Design review of a minibinder against a RelE/ParE family toxin

The target was a type II toxin-antitoxin system RelE/ParE family toxin from Acidobacteriota: MAGSGDPQEGFAAGFTPAGPQKVKRTGLRLSEAAAADIVEQADRYKEQSGPPLAKRWEKAVTSALLRVLENPRAGTICTFRRAELSGVRRVPVAGFRKHLIFYQFRGAEILVLRVLHGARDLESLR

The starting design was a 71-residue minibinder: QKKKIVVINADDDDGLAELFRLILRDPVEDGVDEAEYTYRNKNFTLDATVQPRDSSSGGDVRITINYQPKQ

In silico complex, binder last:
Amino acid sequence: MAGSGDPQEGFAAGFTPAGPQKVKRTGLRLSEAAAADIVEQADRYKEQSGPPLAKRWEKAVTSALLRVLENPRAGTICTFRRAELSGVRRVPVAGFRKHLIFYQFRGAEILVLRVLHGARDLESLR
Amino acid sequence: QKKKIVVINADDDDGLAELFRLILRDPVEDGVDEAEYTYRNKNFTLDATVQPRDSSSGGDVRITINYQPKQ
């Protein structure tokens, strides 16, 4: 195998002066249905185990949404038969990994469609 | 036109989770056309706009994150 020791200079040689140069702007829209999904699940956890579990859920979902905002292409692409679900991605909620955030990422805009338990639920919903 | 404005400056996860809790649970008050929320830490500013559920926008939450340039 030939060594690939050629392109070590390009990035360092092209340095850019320090200072404020980029403001990255990513937009996220949380649909009414997705917001309701989050709140309803928080209420179910509160009923099951009390406010501490509900607060952990809310914090976990917040962190997952922030990660989607920071790297929208990281979600797993879903393969659904319905055409309106083309391009949907999913990410698990860390610490609540049976819960998945389903979203689309188009033109630097994120649309969060639902936050559901189990992937099959999305395709069967109307 | 009347807007509700909330600003949180914090460097911890609790402050951001509190902002999301406010966004998701607190209704926009009577007589207010929309609520604007800002969370700011040293790395980014997050802005959210919430409209009343009985508006034509249906209570959608729109969120933008802007990373702060290093100084």
């Amino acid at each position: 195998m030939a060594g690939s020791g050629d392109p070590q200079e390009g990035f360092a040689a092209g340095f850019t002066p320090a200072g404020p140069q980029k403001v990255k702007r990513t937009g996220l829209r949380l649909s009414e249905a997705a917001a309701a999904d989050i709140v309803e699940q928080a209420d179910r956890y509160k009923e099951q185990s009390g406010p501490p579990l509900a607060k952990r859920w809310e914090k976990a979902v917040t962190s997952a949404l922030l990660r989607v905002l920071e790297n929208p292409r990281a979600g797993t692409i879903c393969t659904f038969r319905r055409a309106e679900l083309s391009g949907v991605r999913r990410v698990p909620v860390a610490g609540f990994r049976k819960h998945l955030i389903f979203y689309q990422f188009r033109g630097a805009e994120i649309l969060v469609l639902r936050v559901l338990h189990g992937a099959r639920d999305l395709e069967s919903l109307r | 036109q009347k807007k509700k404005i909330v600003v949180i400056n914090a460097d911890d996860d609790d402050g951001l989770a509190e902002l999301f809790r406010l966004i998701l649970r607190d209704p926009v008050e009577d007589g207010v056309d929309e609520a604007e929320y800002t969370y700011r830490n040293k790395n980014f500013t997050l802005d959210a706009t919430v409209q009343p559920r009985d508006s034509s926008s249906g209570g959608d939450v729109r969120i933008t994150i802007n990373y702060q340039p290093k100084q």

The site joined a target strand, Thr26 to Leu30, with a helical surface where nonpolar residues such as Ile38, Val39 and Leu66 lay among charged ones such as Asp43, Glu58 and Lys59. The binder paired its fourth strand with the target strand and laid its first helix against the helical surface. All structures and outcomes here were model predictions, not experimental results.

Each step was made on the template, meaning the best design up to that point. Below, target residues are labelled as such, and all others belong to the binder.

Step 1. Arg25Glu reversed the charge of a first-helix residue that rested on target Val39 and formed salt bridges with target Asp43 and Glu58. Predicted target engagement was reduced relative to the template. Glu25 found no lasting partner, and Phe20 lost touch with target Leu65. An acid was probably repelled by the carboxylates that had attracted arginine. The starting design remained the template.

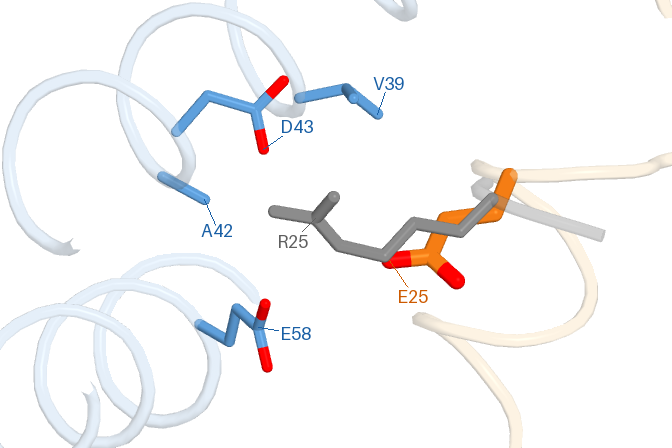
Arg25Glu beside target Val39, Ala42, Asp43 and Glu58, with the old side chain gray, the new one orange and target residues blue. Here and below, any dashes link polar atoms that lie close in one sampled model; the text goes by what most predictions agree on, which may be fewer bonds.

Step 2. Phe20Leu and Asp60Gly came together. Phe20, in the first helix, lay against target Thr62 and Leu65, while Asp60, in a loop, hydrogen-bonded to the backbone of target Glu32. The pair was predicted to be affinity-enhancing, and this variant became the template. Leu20 nestled against target Glu58, Val61 and Thr62, and Leu24 gained target Val39. Gly60 only grazed target Glu32, but Val61 gained a backbone hydrogen bond to it. In this template the strand pairing was offset from the start, with Ile63 opposite target Leu30 instead of Leu28, and Ile65 opposite target Leu28 instead of Thr26. Leucine may have seated the helix better, or glycine may have relaxed the loop; their contributions could not be separated.

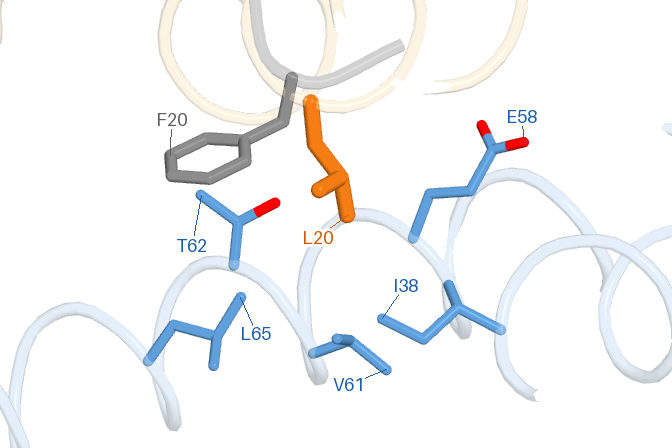
Phe20Leu with target Ile38, Glu58, Val61, Thr62 and Leu65.

Step 3. Phe44Ala removed a third-strand ring that leaned on target Leu66. Under this replacement, predicted affinity fell steeply. The binder could no longer be placed reliably, so no new contacts could be read. A methyl group probably left a gap where the ring had supported the interface, the binder's own fold, or both. Phe44 stayed.

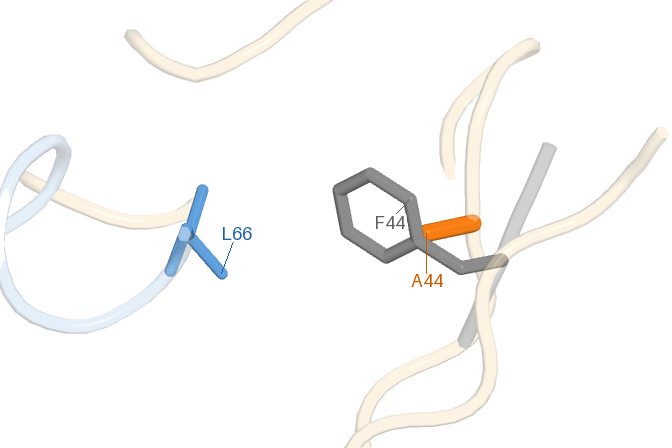
Phe44Ala with target Leu66.

Step 4. Ala17Phe enlarged a first-helix residue that sat against target Lys59, and Arg53Tyr replaced a loop residue that touched target Glu32 and formed a salt bridge with it. Next to the template, the variant was predicted to bind worse. The binder shifted, with Phe17 meeting target Lys55, Glu58 and Lys59, Tyr53 meeting target Arg29, and Leu20 leaving target Val61. A bulky ring among charged residues or the lost salt bridge could have been responsible. Neither replacement was kept.

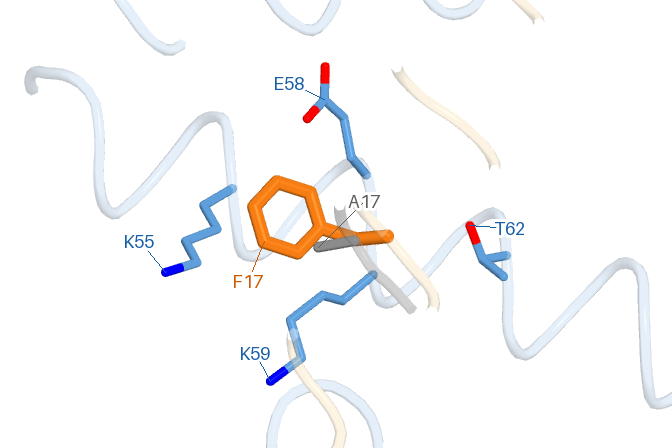
Ala17Phe with target Lys55, Glu58, Lys59 and Thr62.

Step 5. Asn66Asp and Gln68Arg put charges on the fourth strand, where Asn66 had brushed target Thr26 and Gly27, and Gln68 had brushed target Lys24. Computed engagement was comparable to that of the template. Asp66 remained as peripheral as before, while Arg68 lay against target Arg25 and Thr64 met target Arg29. Contacts at this polar edge seemingly mattered little, although opposing effects could have cancelled. The template was unchanged.

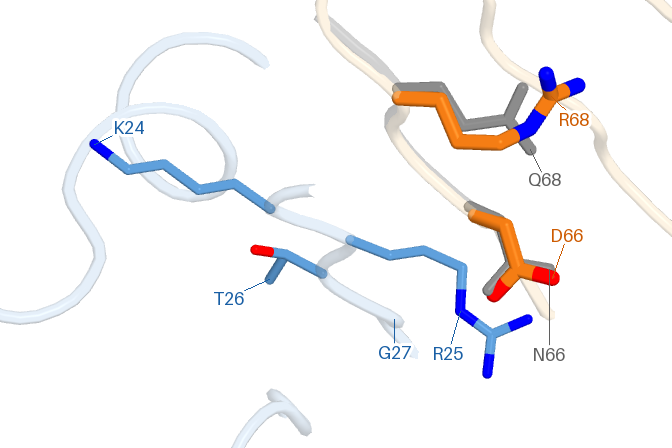
Gln68Arg and Asn66Asp with target Lys24, Arg25, Thr26 and Gly27.

Step 6. Arg25Pro and Arg53Gln replaced the helix arginine that bridged to target Asp43 and Glu58 and the loop arginine that bridged to target Glu32. The prediction classed the pair as strongly affinity-reducing, and no dependable bound arrangement emerged. Both replacements removed positive charge facing target acids, and proline, which lacks a backbone amide hydrogen, may also have distorted the helix. Both arginines were retained.

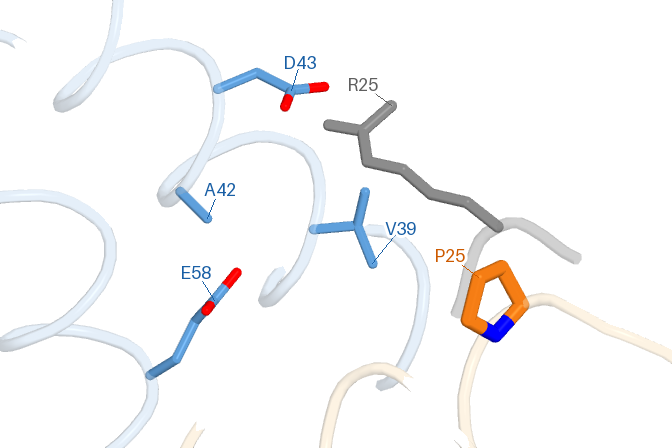
Arg25Pro with target Val39, Ala42, Asp43 and Glu58.

Step 7. Ile65Thr placed a smaller, polar residue in the fourth strand, where isoleucine had both backbone pairing and side-chain contact with target Leu28. Modelled affinity went down sharply. The binder moved, and Thr65 hydrogen-bonded to the backbone of target Thr26 and touched target Leu69. The strand had slipped to its starting alignment, with Val61 opposite target Leu30 and Ile63 opposite target Leu28. Isoleucine's nonpolar bulk probably helped hold the template's alignment, and it stayed.

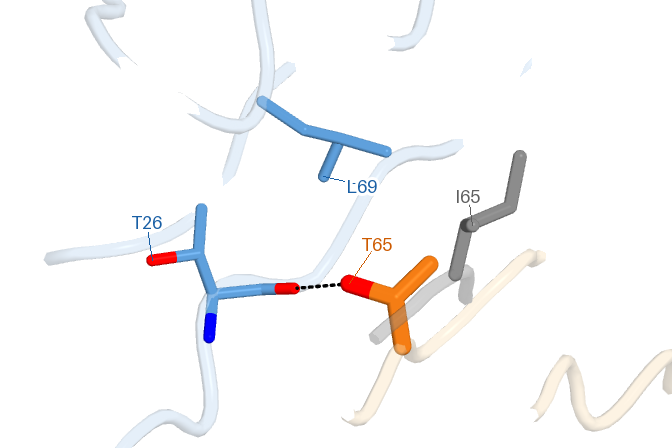
Ile65Thr with target Thr26 and Leu69, the old binder laid onto the new pose.

Step 8. Ala17Gly removed the helix methyl group that touched target Lys59, and Val61Ile enlarged a fourth-strand residue whose backbone hydrogen-bonded to target Glu32. The variant was expected to bind less well than the template. Gly17 only skimmed target Glu58, Lys59 and Thr62, and Ile61 scarcely reached target Leu30. Tyr67 gained a hydrogen bond to target Glu70 but lost its backbone pairing with target Thr26. Glycine may have loosened the helix, or isoleucine may have disturbed the strand. Both were dropped.

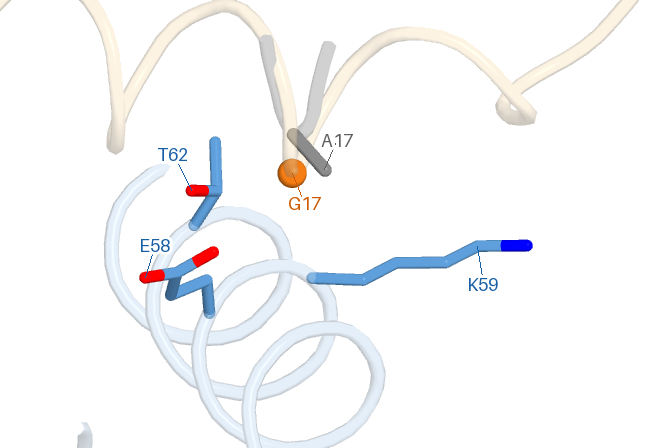
Ala17Gly with target Glu58, Lys59 and Thr62.

Step 9. Leu20Thr shortened the helix side chain that lay against target Glu58, Val61 and Thr62, and gave it a hydroxyl. Predicted engagement was greatly reduced relative to the template. Thr20 exchanged that packing for a hydrogen bond to target Thr62, and binder Val61 lost its bond to target Glu32. The polar contact probably could not repay the lost nonpolar burial, and threonine is also less suited to helices. Leu20 was kept.

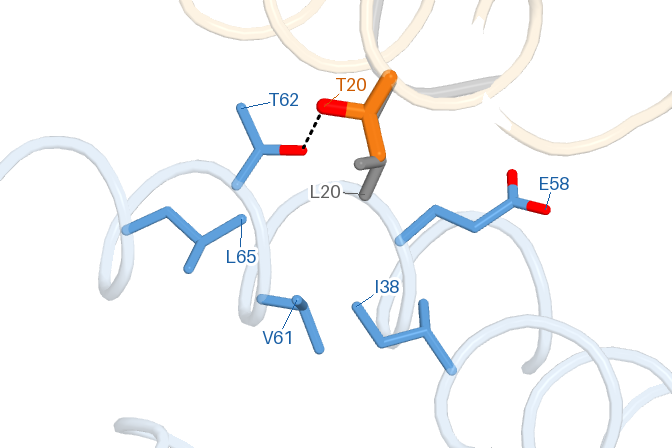
Leu20Thr with target Ile38, Glu58, Val61, Thr62 and Leu65.

Step 10. Phe44Trp enlarged the third-strand ring that rested on target Leu66. It was predicted to be strongly affinity-reducing. Trp44 held no consistent contact with the target, and Leu16 met target Leu66 instead. Arg21 reached target Glu58, while Val61 lost its bond to target Glu32. Taken with the alanine result, this suggested a space fitted to phenylalanine, which remained in the template.

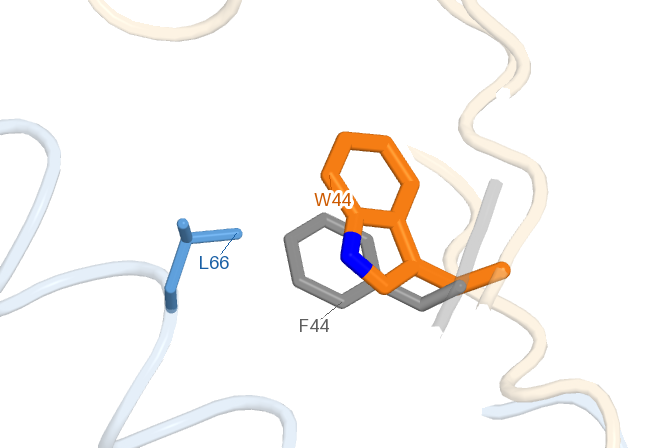
Phe44Trp with target Leu66.

Step 11. Phe44Asn exchanged the ring on target Leu66 for a small amide, and Ile63Trp enlarged a fourth-strand residue that paired with and lay against target Leu30. Under these replacements, computed affinity dropped a long way, and the binder's position became uncertain. Losing the ring may have sufficed, as it had in step 3, so the effect of tryptophan could not be judged. Neither was carried forward.

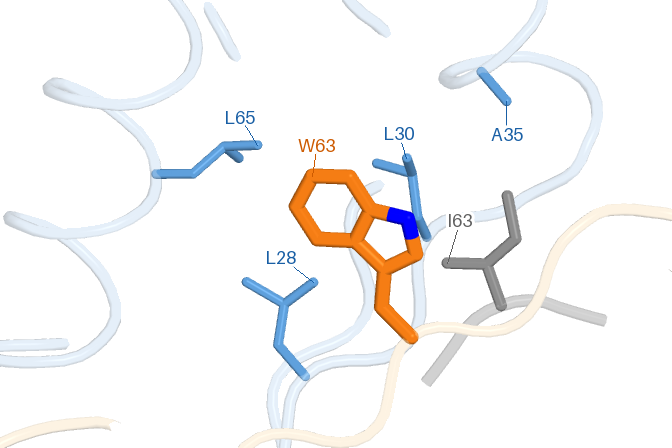
Ile63Trp with target Leu28, Leu30, Ala35 and Leu65, the variant laid onto the earlier design's pose.

Step 12. Ile65His put a polar ring at the strand position that paired with and touched target Leu28. Next to the template, the variant bound worse in the prediction. The binder shifted, His65 settled against target Leu69 and Glu70, and Val61 displaced Ile63 opposite target Leu30. This resembled the slip with threonine and supported the inference that an aliphatic side chain here held the strand in register. Ile65 was retained.

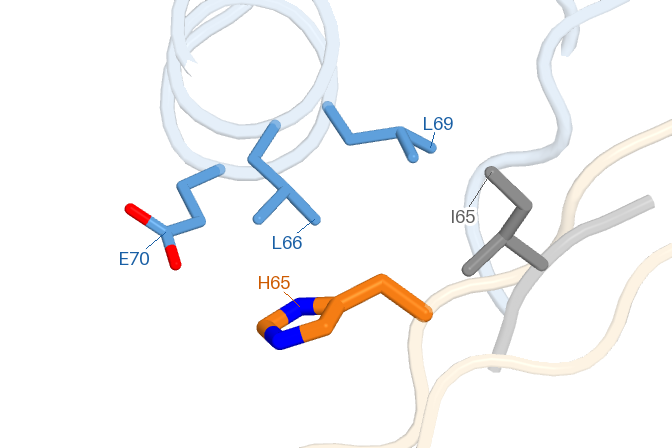
Ile65His with target Leu66, Leu69 and Glu70, the old binder laid onto the new pose.

Step 13. Ala35Val enlarged a residue in the binder's second strand that had no regular contact with the target. Predicted engagement improved relative to the template. Val35 had no such contact either, so the interface did not explain the gain. Valine favors strands and may have steadied the binder's fold. This variant became the template, with Leu20 and Gly60 carried along.

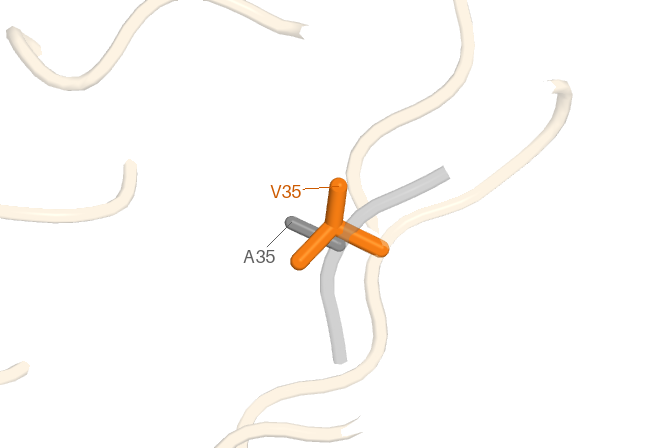
Ala35Val, with no target residue close enough to be drawn.

Step 14. Leu20Val shortened the helix residue that now touched target Val61 and Thr62, while keeping it nonpolar. The prediction classed it as affinity-reducing. Val20 kept target Thr62 but lost target Val61, although Arg25 gained a salt bridge with target Glu58. Valine and threonine both branch close to the backbone, so leucine's reach and helical preference probably mattered along with its nonpolar character. Leu20 stayed.

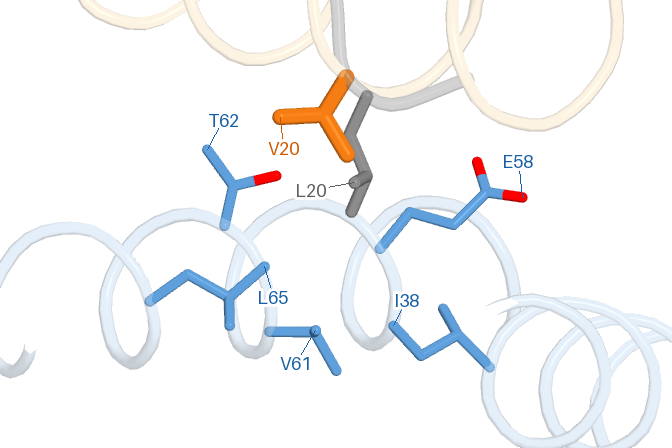
Leu20Val with target Ile38, Glu58, Val61, Thr62 and Leu65.

Step 15. Leu24Trp placed a large ring at the first-helix position that lay on target Ala35, Ile38 and Val39. Expected affinity for the target went down. Trp24 spread across target Ile38, Val39, Glu58 and Val61 and hydrogen-bonded to target Glu58, but it left target Ala35, and Leu20 lost target Val61. The ring may have gained its wider footprint by crowding a well-fitted neighbor. Leu24 was kept.

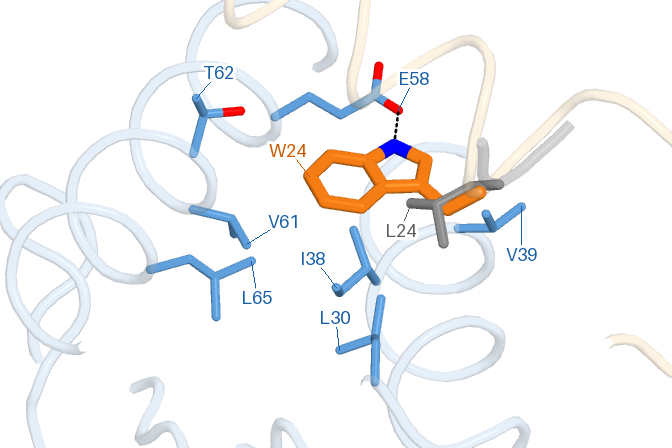
Leu24Trp with target Leu30, Ile38, Val39, Glu58, Val61, Thr62 and Leu65.

Step 16. Glu18Pro replaced a first-helix residue with no lasting target contact, and Gly60Asp restored the starting residue where glycine had grazed target Glu32. Next to the template, the variant was predicted to bind far worse. The binder shifted, with Pro18 just reaching target Glu58 and Asp60 forming a salt bridge with target Arg29. Asp14 switched from target Lys59 to target Lys55, Ala17 left target Lys59, and Leu20 moved from target Val61 to target Ile38. Proline may have distorted the helix, though the loop change could also have contributed. Neither was kept.

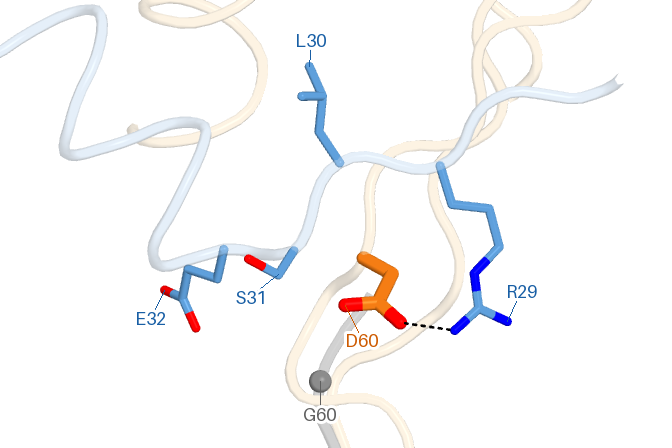
Gly60Asp with target Arg29, Leu30, Ser31 and Glu32, the old binder laid onto the new pose.

The best design came from step 13 and carried Phe20Leu, Ala35Val and Asp60Gly: QKKKIVVINADDDDGLAELLRLILRDPVEDGVDEVEYTYRNKNFTLDATVQPRDSSSGGGVRITINYQPKQ

It was predicted to bind far better than the starting design, and its interface was modelled with confidence.

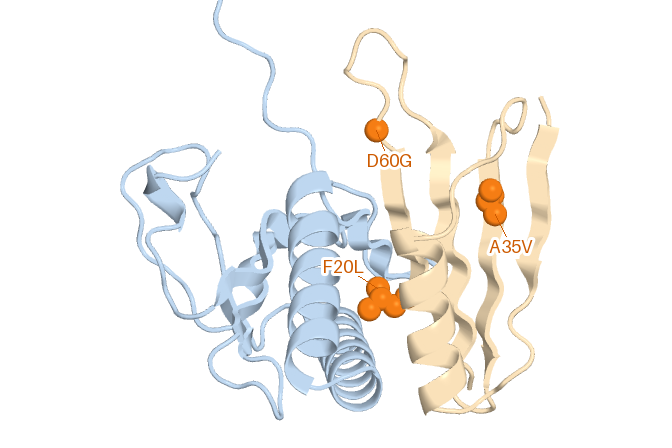
The whole final complex, with the target pale blue, the binder pale orange and the side chains that differ from the start as orange spheres.

The predictions favored a binder that combined strand pairing with closely fitted nonpolar side chains. Ile63, Ile65 and Tyr67 paired with target Leu30, Leu28 and Thr26, respectively, and Tyr67 also covered target Leu66, Leu69 and Glu70. On the helix, leucine was preferred at position 20, against target Val61 and Thr62, and at position 24, against target Ala35, Ile38 and Val39. Phenylalanine at position 44 suited target Leu66 better than a smaller or larger side chain did.

Around that core, the predictions favored complementary charges, most clearly Arg25 near target Asp43. Asp14 bridged to target Lys59 but was never varied, while support for Arg53 at target Glu32, a small Ala17 and a flexible Gly60 came only from paired replacements. Val35 helped from outside the interface. The changes to avoid, by these predictions, were an acid at position 25, short branched residues at 20, polar residues at 65, tryptophan at 24 or 44, loss of the ring at 44 and, less certainly, proline in the first helix.